Mutating a minibinder against a bacterial thioesterase

The target was a bacterial thioesterase with this sequence: MPRLRSDAPSCFLLSLSVRDYELDRFGVVNNAVYQNYLEHTRHAFLESRGVSLTDLHEQGFSPVVSRAEIEYRAPLKSGDAFDVTLTVEALTRIRFVFFQEIIRDVDRQIVTRARITGTVIDALGKPKLPEVFDQLRNSTLLSETS

The starting design was a 73-residue minibinder: DVYRSFYKIKRVLRENGLDKEVEIFFEDGVLKVTVVTDSGIIRFELVLDGDKYSKLRAEDEELAEILRKALGL

Here is the predicted structure of the unmutated complex.
Amino acid sequence: MPRLRSDAPSCFLLSLSVRDYELDRFGVVNNAVYQNYLEHTRHAFLESRGVSLTDLHEQGFSPVVSRAEIEYRAPLKSGDAFDVTLTVEALTRIRFVFFQEIIRDVDRQIVTRARITGTVIDALGKPKLPEVFDQLRNSTLLSETS
Amino acid sequence: DVYRSFYKIKRVLRENGLDKEVEIFFEDGVLKVTVVTDSGIIRFELVLDGDKYSKLRAEDEELAEILRKALGL
């Protein structure tokens, strides 16, 4: 069955601002918080694509991250607004790679780059991708069995 | 550059006090925008081809007029 392909990649963006409680003692966002921004954006993306995280949990499925590669390039400070971007590509039949950047609004500088590899596991702990993820698998990228 | 187009939309929203939380999704030439406001959620769509916007569909007519003016529709 032929897959519908797009020549222009799908992409997602979430605009956020730094909250005061996210700052460390030096007035900059704690490194761990950047992962929270990235994760929140992935969750918002999945919900926007009709993937209900609540329904997945009730069905015994757990989305999991197996690898996170994060480059911290510049700080975020009190009051900074920023965009978290997201594109997604199928890596294998059961694994997705999310490419995410955090871009500071005031100067449009990329403050964080991330490559996040994930999958879904079922109630038995085995990798299984529910049908609701089919639209994410319609990428034209070559897949490798892992 | 599709991210430049996102910036234009975000700037329009900011100028109108609608930039608290903005989700933008681009797929198959369509931008789908969701704005979270204190009073609820506002959604609109438009077609993006290169740098050109067209075919705005918006739930809120007042926002639709603002967007048409700002984006040259």

Binding was never measured, and every structure and outcome described here came from a computer prediction.

The first step made two mutations in the binder's first strand, Val22Glu and Glu27Asn. Val22 had shared a backbone hydrogen bond with the target's Ser15, and Glu27 a salt bridge with its Arg49. The variant scored below the starting design and could not be placed reliably on the target. Removing the charge that faced Arg49 may have hurt, though either mutation could have been responsible. The starting sequence remained the working design.

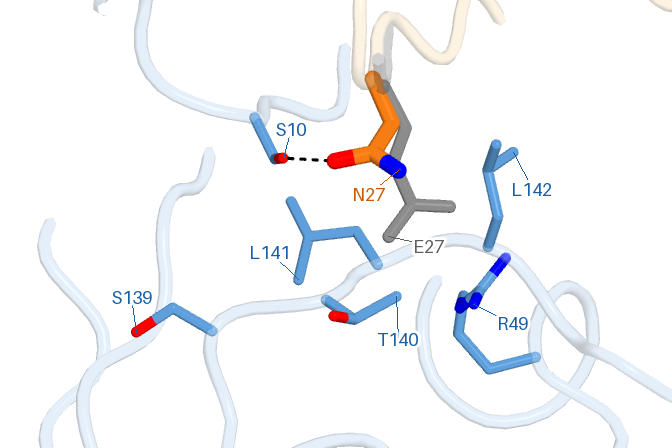
Glu27Asn is shown with the old side chain in gray, the new one in orange, and target residues, including Ser10 and Arg49, in blue. Only one of the repeated predictions is pictured each time, with dashes for its possible hydrogen bonds; the text counts only contacts that most of the models share.

The second step tried Phe26Met on the same strand, where Phe26 had touched target Ala8 and paired its backbone with target Cys11. This was a poorer predicted binder, with no dependable position on the target. Methionine can make the same backbone bond, so the aromatic ring probably contributed packing or support for the strand.

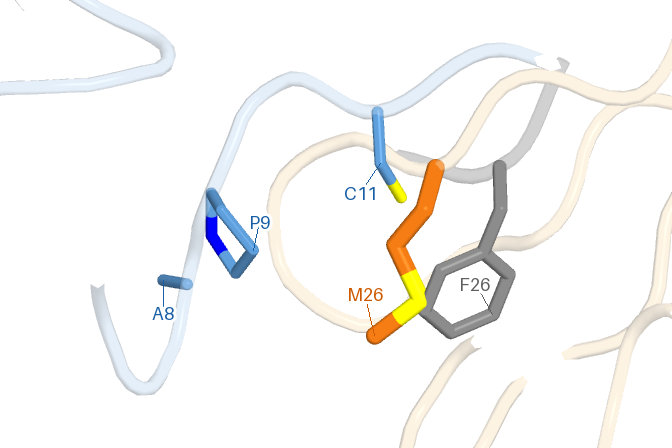
Phe26Met is shown beside target Ala8, Pro9 and Cys11.

Step three combined Phe6Tyr and Arg14Lys in the first helix with Val22Thr and Phe25Tyr in the strand. Phe6 had rested on target Cys11 and Leu13, Arg14 had formed a salt bridge with target Asp105, and Val22 had paired with target Ser15. Phe25 had covered target Ser10, Cys11, Phe12, Phe45 and Arg49. The combination scored far below the working design, and its placement was uncertain. The added hydroxyls may have suited largely nonpolar surroundings poorly, but no mutation was tested separately.

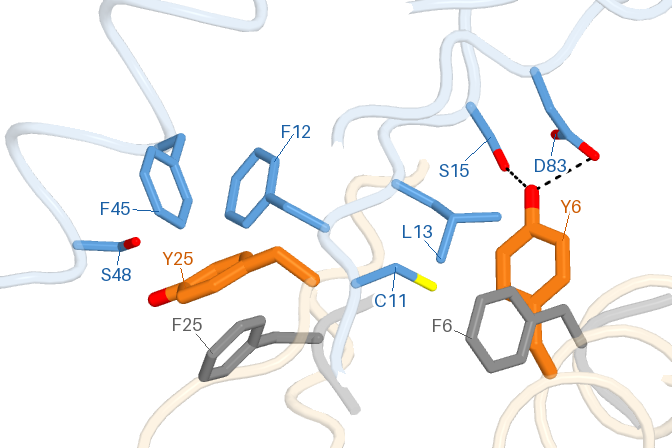
Phe25Tyr and Phe6Tyr appear with target residues including Cys11, Phe12, Leu13 and Phe45.

Step four introduced Arg14Asn, at the salt bridge to target Asp105, and Glu23Asp, at a contact with target Phe12. The result was far inferior by the score, and no convincing complex emerged. Asparagine cannot supply arginine's charge, and aspartate generally fits strands poorly, so either could have contributed.

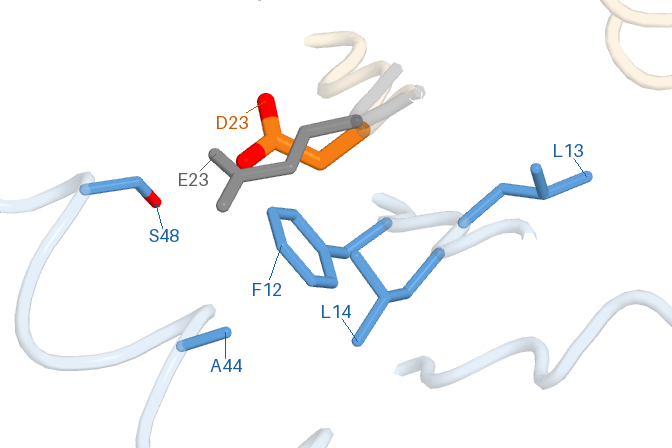
Glu23Asp is shown near target Phe12, Leu13 and Leu14.

Step five paired Tyr3Gln in the helix with Glu21Gln in the strand. Tyr3 had leaned on target Thr85, and Glu21 on target Leu14. The pair scored above the working design and replaced it. The binder shifted, with Gln3 meeting target Thr85 and Ile103 while Gln21 only grazed target Leu14 and Ser15. Binder Ser5 and Phe26 also reached target Leu4, and Phe26 reached target Ser6. The repositioning may have helped, though neither mutation could be credited alone.

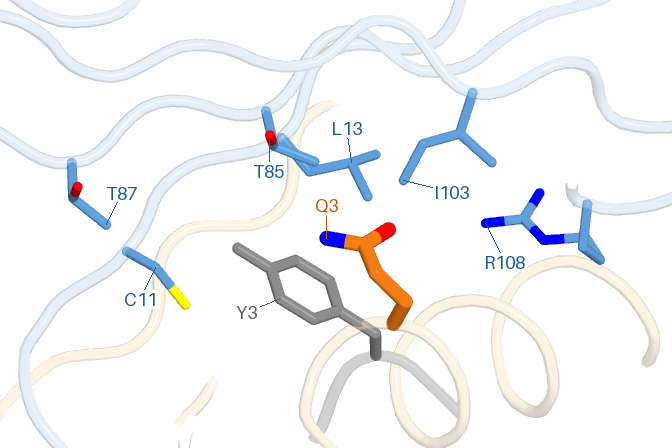
Tyr3Gln appears with target residues including Thr85 and Ile103.

Step six was Phe6Met, at the helix position lying against target Cys11 and Leu13. This was a better predicted binder and became the working design. Met6 kept both contacts and added target Phe12 as the binder moved again, giving up its contacts with target Ile103 and Leu4. A flexible, unbranched side chain probably followed this hydrophobic surface more easily than a rigid ring.

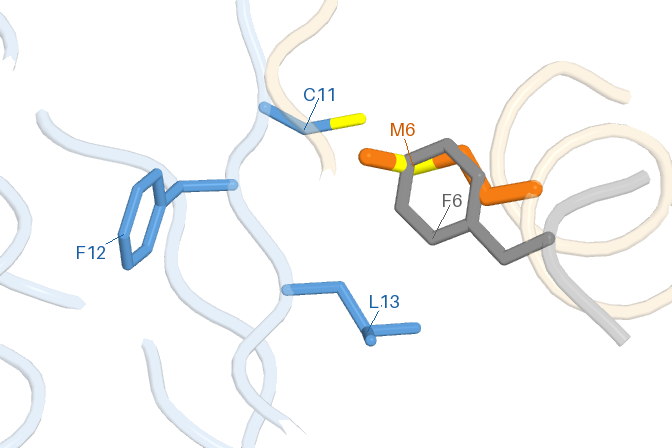
Phe6Met is shown against target Cys11, Phe12 and Leu13.

Step seven brought Glu23Ala, Phe25Leu, Phe26Tyr and Tyr53Phe. Glu23 had been touching target Phe12 and Leu14, Phe25 the patch around target Phe12 and Phe45, and Phe26 target Ala8 and Cys11. Tyr53, in the fourth strand, had no lasting target contact. The set was superior by the score, and all four were carried forward.

Ala23 still met target Phe12, and Leu25 settled against target Phe12, Phe45, Ser48 and Arg49. Tyr26 lay along target Ala8, Pro9 and Cys11 with its backbone bond intact, and binder Glu27 gained packing against Arg49. Smaller nonpolar side chains at 23 and 25 may have seated the strand better, but the gain belonged to the group.

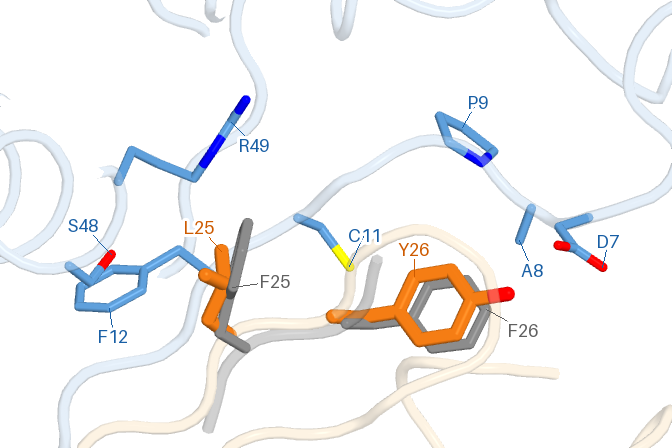
Phe25Leu and Phe26Tyr appear with target residues including Pro9, Phe12 and Arg49.

Step eight made Ile24Gln and Glu27Asp. Ile24 had paired its backbone with target Leu13, and Glu27 had both packed against target Arg49 and formed a salt bridge with it. The variant scored above the working design and took its place. Gln24 preserved the backbone bond, while Asp27 kept the salt bridge and also touched and hydrogen-bonded to target Ser10. Binder Lys10 stopped packing against target Asp83. The shorter acid may have been well sized to serve both of its partners, although its effect was not isolated.

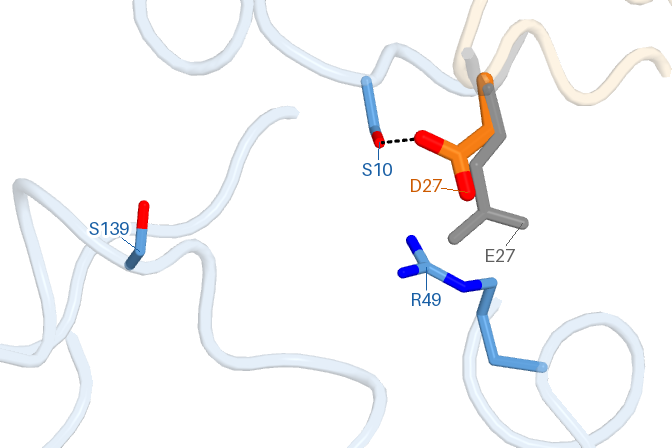
Glu27Asp is shown with target Ser10, Arg49 and Ser139.

Step nine tested Arg57Met in a binder loop, at a residue with no persistent target contact. It was a much poorer predicted binder. Met57 made no lasting contact either, yet the binder shifted, its Val2 leaving target Cys11 and its Met6 leaving target Cys11 and Leu13. The contacts did not explain how this distant mutation moved the helix.

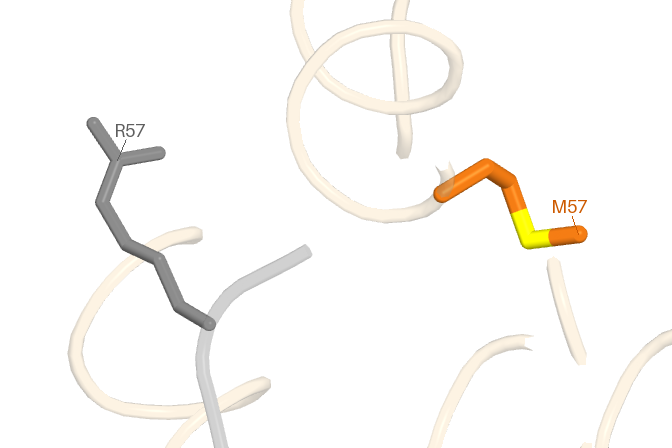
Arg57Met is shown with the old binder laid onto the new pose and no target residue near enough to draw.

Step ten combined Val2Leu with the reversion Gln24Ile. Val2 had touched target Cys11, and Gln24 had paired with the backbone of target Leu13. This scored below the working design. Both interactions survived, and there were gains at target Asp83 and Ser15, but binder Gln21 lost its packing against target Leu14 and Leu16, as did binder Asp27 against target Ser10. Those losses at the strand's ends may have outweighed the gains.

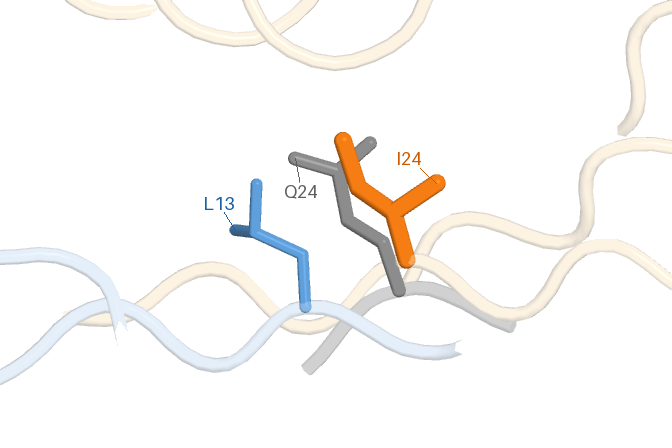
Gln24Ile is shown beside target Leu13.

Step eleven was Asp27Tyr, replacing the acid that linked target Ser10 and Arg49. By the score it was far inferior, and the binder could not be positioned with confidence. As a lone mutation, it suggested that this site preferred a small, negatively charged side chain to a bulky neutral ring.

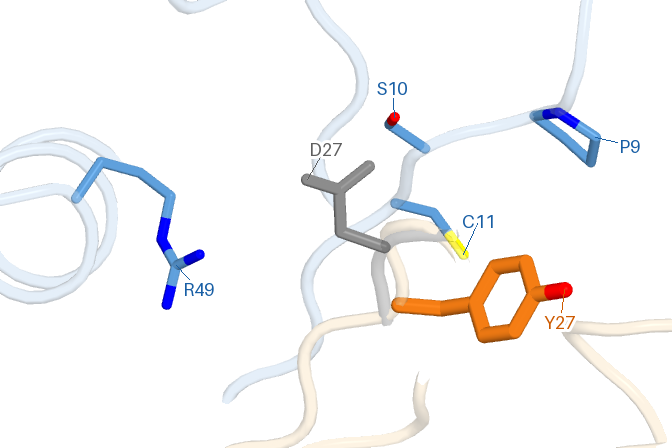
Asp27Tyr appears with target Pro9, Ser10, Cys11 and Arg49.

Step twelve made Val2Ala, Gln3Thr, Gln21Thr and Asp27Asn. Val2 had met target Cys11, while Gln3 only brushed target Thr85 and Ile103. Gln21 by then lay on target Leu14 and Leu16 and hydrogen-bonded to target His40, and Asp27 held target Ser10 and Arg49. The variant was a poorer predicted binder. Ala2 and Thr21 made only glancing contact, Thr3 made none consistently, and Asn27 touched Ser10 without the hydrogen bond or salt bridge. New packing against target Leu13 and Asp83 apparently did not make up for the shorter side chains and missing charge.

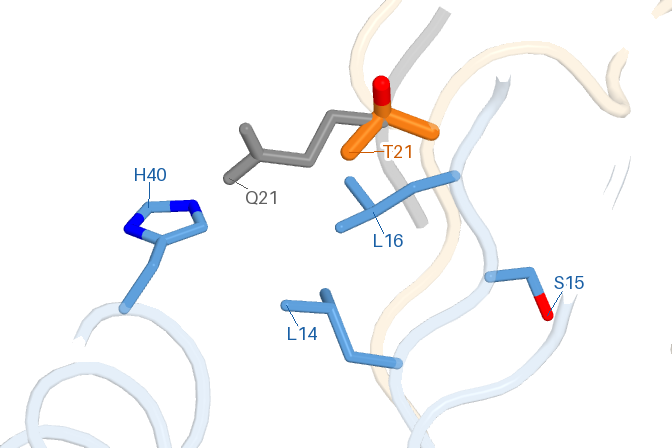
Gln21Thr is shown with target Leu14, Ser15, Leu16 and His40.

Step thirteen tried Gln3Arg, Ala23Val, Leu25Asn and Tyr26His. Gln3 had skimmed target Thr85 and Ile103, Ala23 and Leu25 had covered the patch around target Phe12, and Tyr26 had paired with target Cys11. The set scored far below the working design. Yet Arg3 gained a salt bridge to target Glu101, Asn25 hydrogen-bonded to target Ser48 and Arg49, and His26 to target Pro9 and Arg49. Packing against target Phe45, Leu14, Leu16 and Ser10 was lost. Polar groups must shed water to pair up, so the new bonds may have been worth less than that packing.

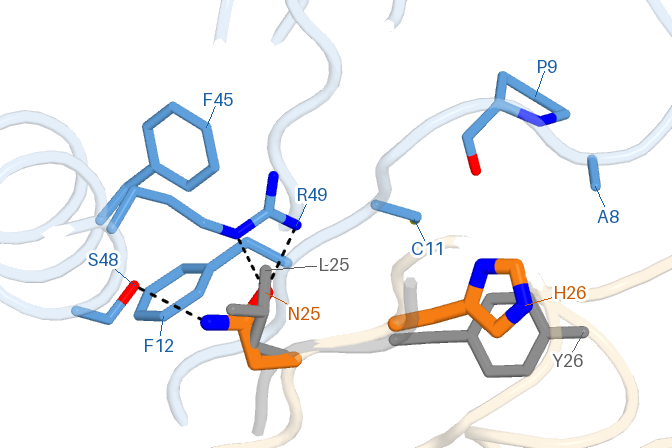
Leu25Asn and Tyr26His appear with target residues including Pro9, Phe45, Ser48 and Arg49.

Step fourteen joined Val22Met, at the backbone bond to target Ser15, with Asp27Glu, at the link to target Ser10 and Arg49. This was a much poorer predicted binder. Met22 kept its bond and pressed against Ser15, while Glu27 retained only the salt bridge. The binder shifted toward target Leu4, and its Val2 and Met6 lost their usual contacts. Glutamate had served at 27 in earlier working designs, so the larger residue at 22 may have shared the blame.

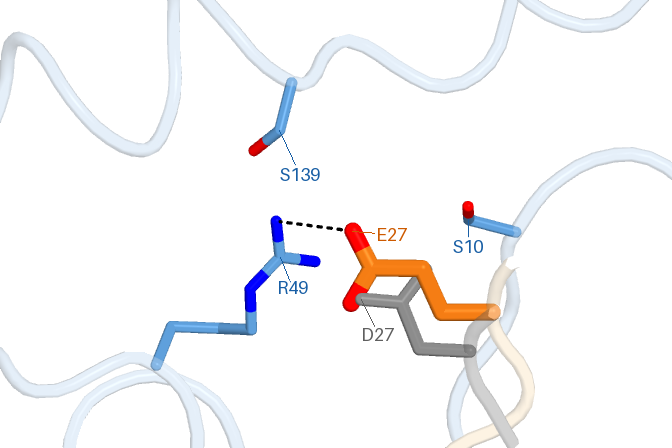
Asp27Glu is shown near target Ser10, Arg49 and Ser139.

Step fifteen was Ala23Asp, where alanine had rested on target Phe12. It proved inferior by the score, even though Asp23 touched both Phe12 and target Leu14, and binder Asp28 reached target Arg5. A charge beside these hydrophobic side chains was probably costly, consistent with step four and with the removal of glutamate in step seven.

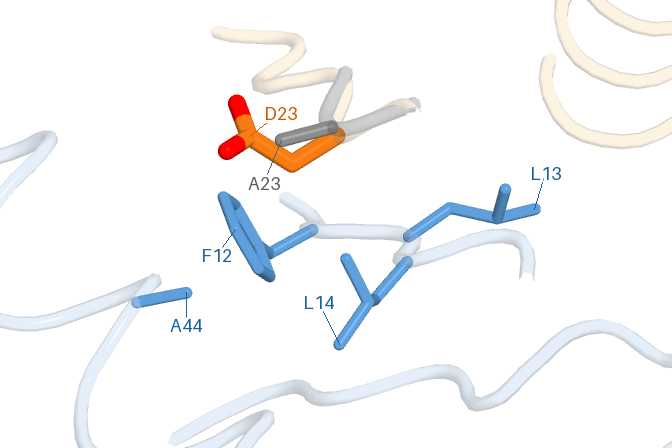
Ala23Asp appears with target Phe12, Leu13, Leu14 and Ala44.

Step sixteen made Lys10Arg and Gln24Phe. Lys10, in the helix, had touched target Ser15 and formed salt bridges with target Asp83 and Asp105, close to the target's positive Arg108. Gln24 had paired with target Leu13. The variant scored far below the working design. Arg10 kept the salt bridges and hydrogen-bonded to Ser15, and Phe24 added packing against Leu13, so the contacts offered no clear reason.

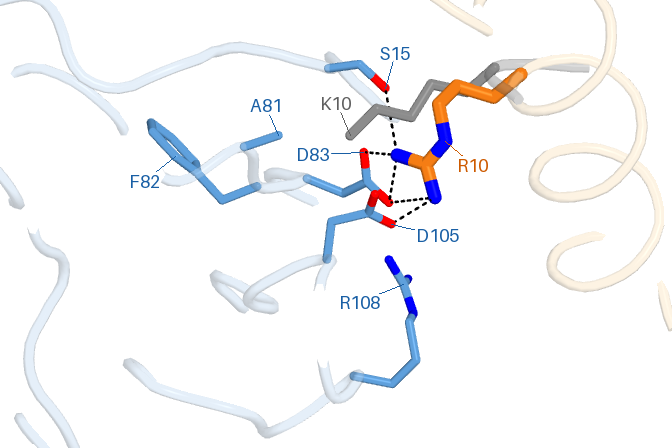
Lys10Arg is shown among target residues including Ser15, Asp83, Asp105 and Arg108.

Step seventeen combined Met6Ile and Gln21Arg. Met6 had spanned target Cys11 and Leu13, and Gln21 had engaged target Leu14, Leu16 and His40. The pair was far inferior by the score. Ile6 reached only Leu13, Arg21 kept Leu16 and His40 but lost Leu14, and binder Val2 came off Cys11. Thinner packing was a plausible cause, despite a new hydrogen bond from binder Tyr7 to target Arg108.

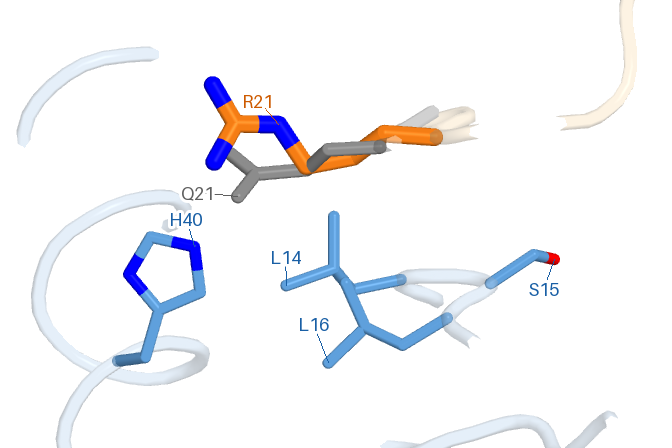
Gln21Arg appears beside target Leu14, Ser15, Leu16 and His40.

Step eighteen introduced Lys10Glu, at the salt bridges to target Asp83 and Asp105, and Leu25Phe, on the patch around target Phe12 and Phe45. The result was a much poorer predicted binder. Phe25 recovered its original contacts, while Glu10 put a negative charge beside both aspartates. Repulsion seemed the likelier cause, though the mutations were not separated.

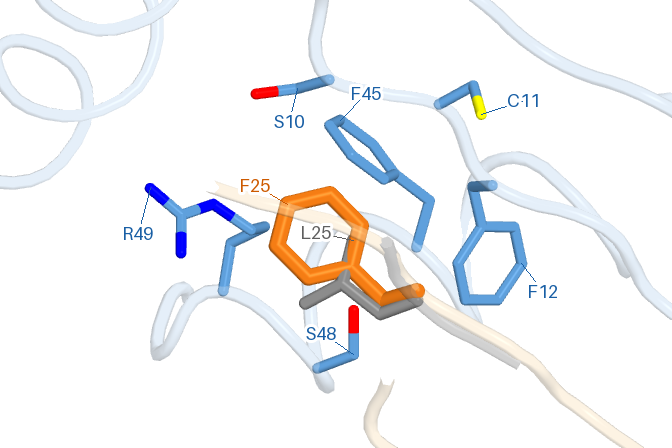
Leu25Phe is shown with target residues including Phe12, Phe45 and Arg49.

Step nineteen tried Val22Leu and Asp27Leu. Val22 had paired with target Ser15, and Asp27 had bonded to target Ser10 and Arg49. The variant scored far below the working design and had no trustworthy placement. Leucine could supply neither of aspartate's polar interactions, and extra bulk at 22 may have added to the cost.

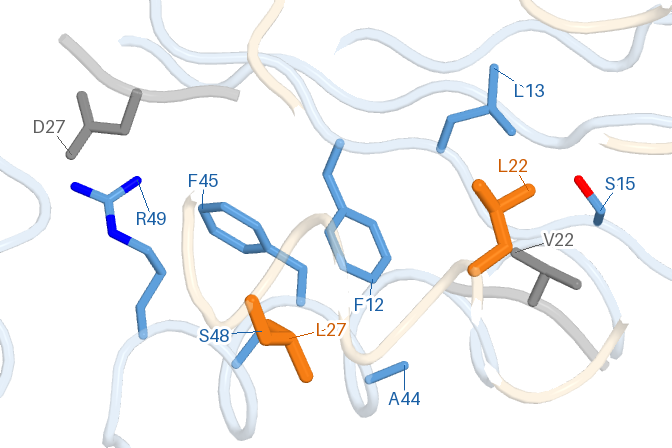
Asp27Leu and Val22Leu are laid onto the earlier design's pose, with target residues including Ser15 and Arg49.

The best design overall was the one from step eight, which scored far above the start and had a confidently predicted interface. It carried Tyr3Gln, Phe6Met, Glu21Gln, Glu23Ala, Ile24Gln, Phe25Leu, Phe26Tyr, Glu27Asp and Tyr53Phe.

Its sequence was: DVQRSMYKIKRVLRENGLDKQVAQLYDDGVLKVTVVTDSGIIRFELVLDGDKFSKLRAEDEELAEILRKALGL

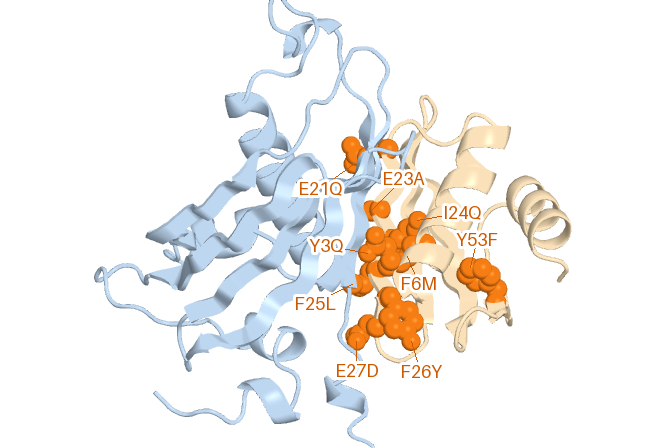
The whole final complex is shown with the target in pale blue, the binder in pale orange, and side chains that differ from the start as orange spheres.

The predictions favored a binder strand whose positions 22, 24 and 26 paired with the backbone of target Ser15, Leu13 and Cys11. Valine, glutamine and tyrosine filled them in the best design. Between them, alanine at 23 and leucine at 25 suited the hydrophobic surface around target Phe12 and Phe45. At the ends, glutamine at 21 reached target Leu14, Leu16 and His40, and aspartate at 27 joined target Ser10 and Arg49. On the binder's helix, the favored arrangement put valine at 2 against target Cys11, flexible methionine at 6 across Cys11 and Leu13, and tyrosine at 7 against target Arg108. Lysine at 10 faced target Asp83 and Asp105, and arginine at 14 also met Asp105.

Single mutations argued against aspartate at binder position 23, methionine at 26, tyrosine at 27 and, away from the interface, methionine at 57. With less certainty, because the mutations came in groups, the predictions also disfavored replacing Val22, putting a polar residue at 25, or removing the positive charges at 10 and 14. They favored keeping the hydrophobic packing and matched charges together over trading either for extra contacts.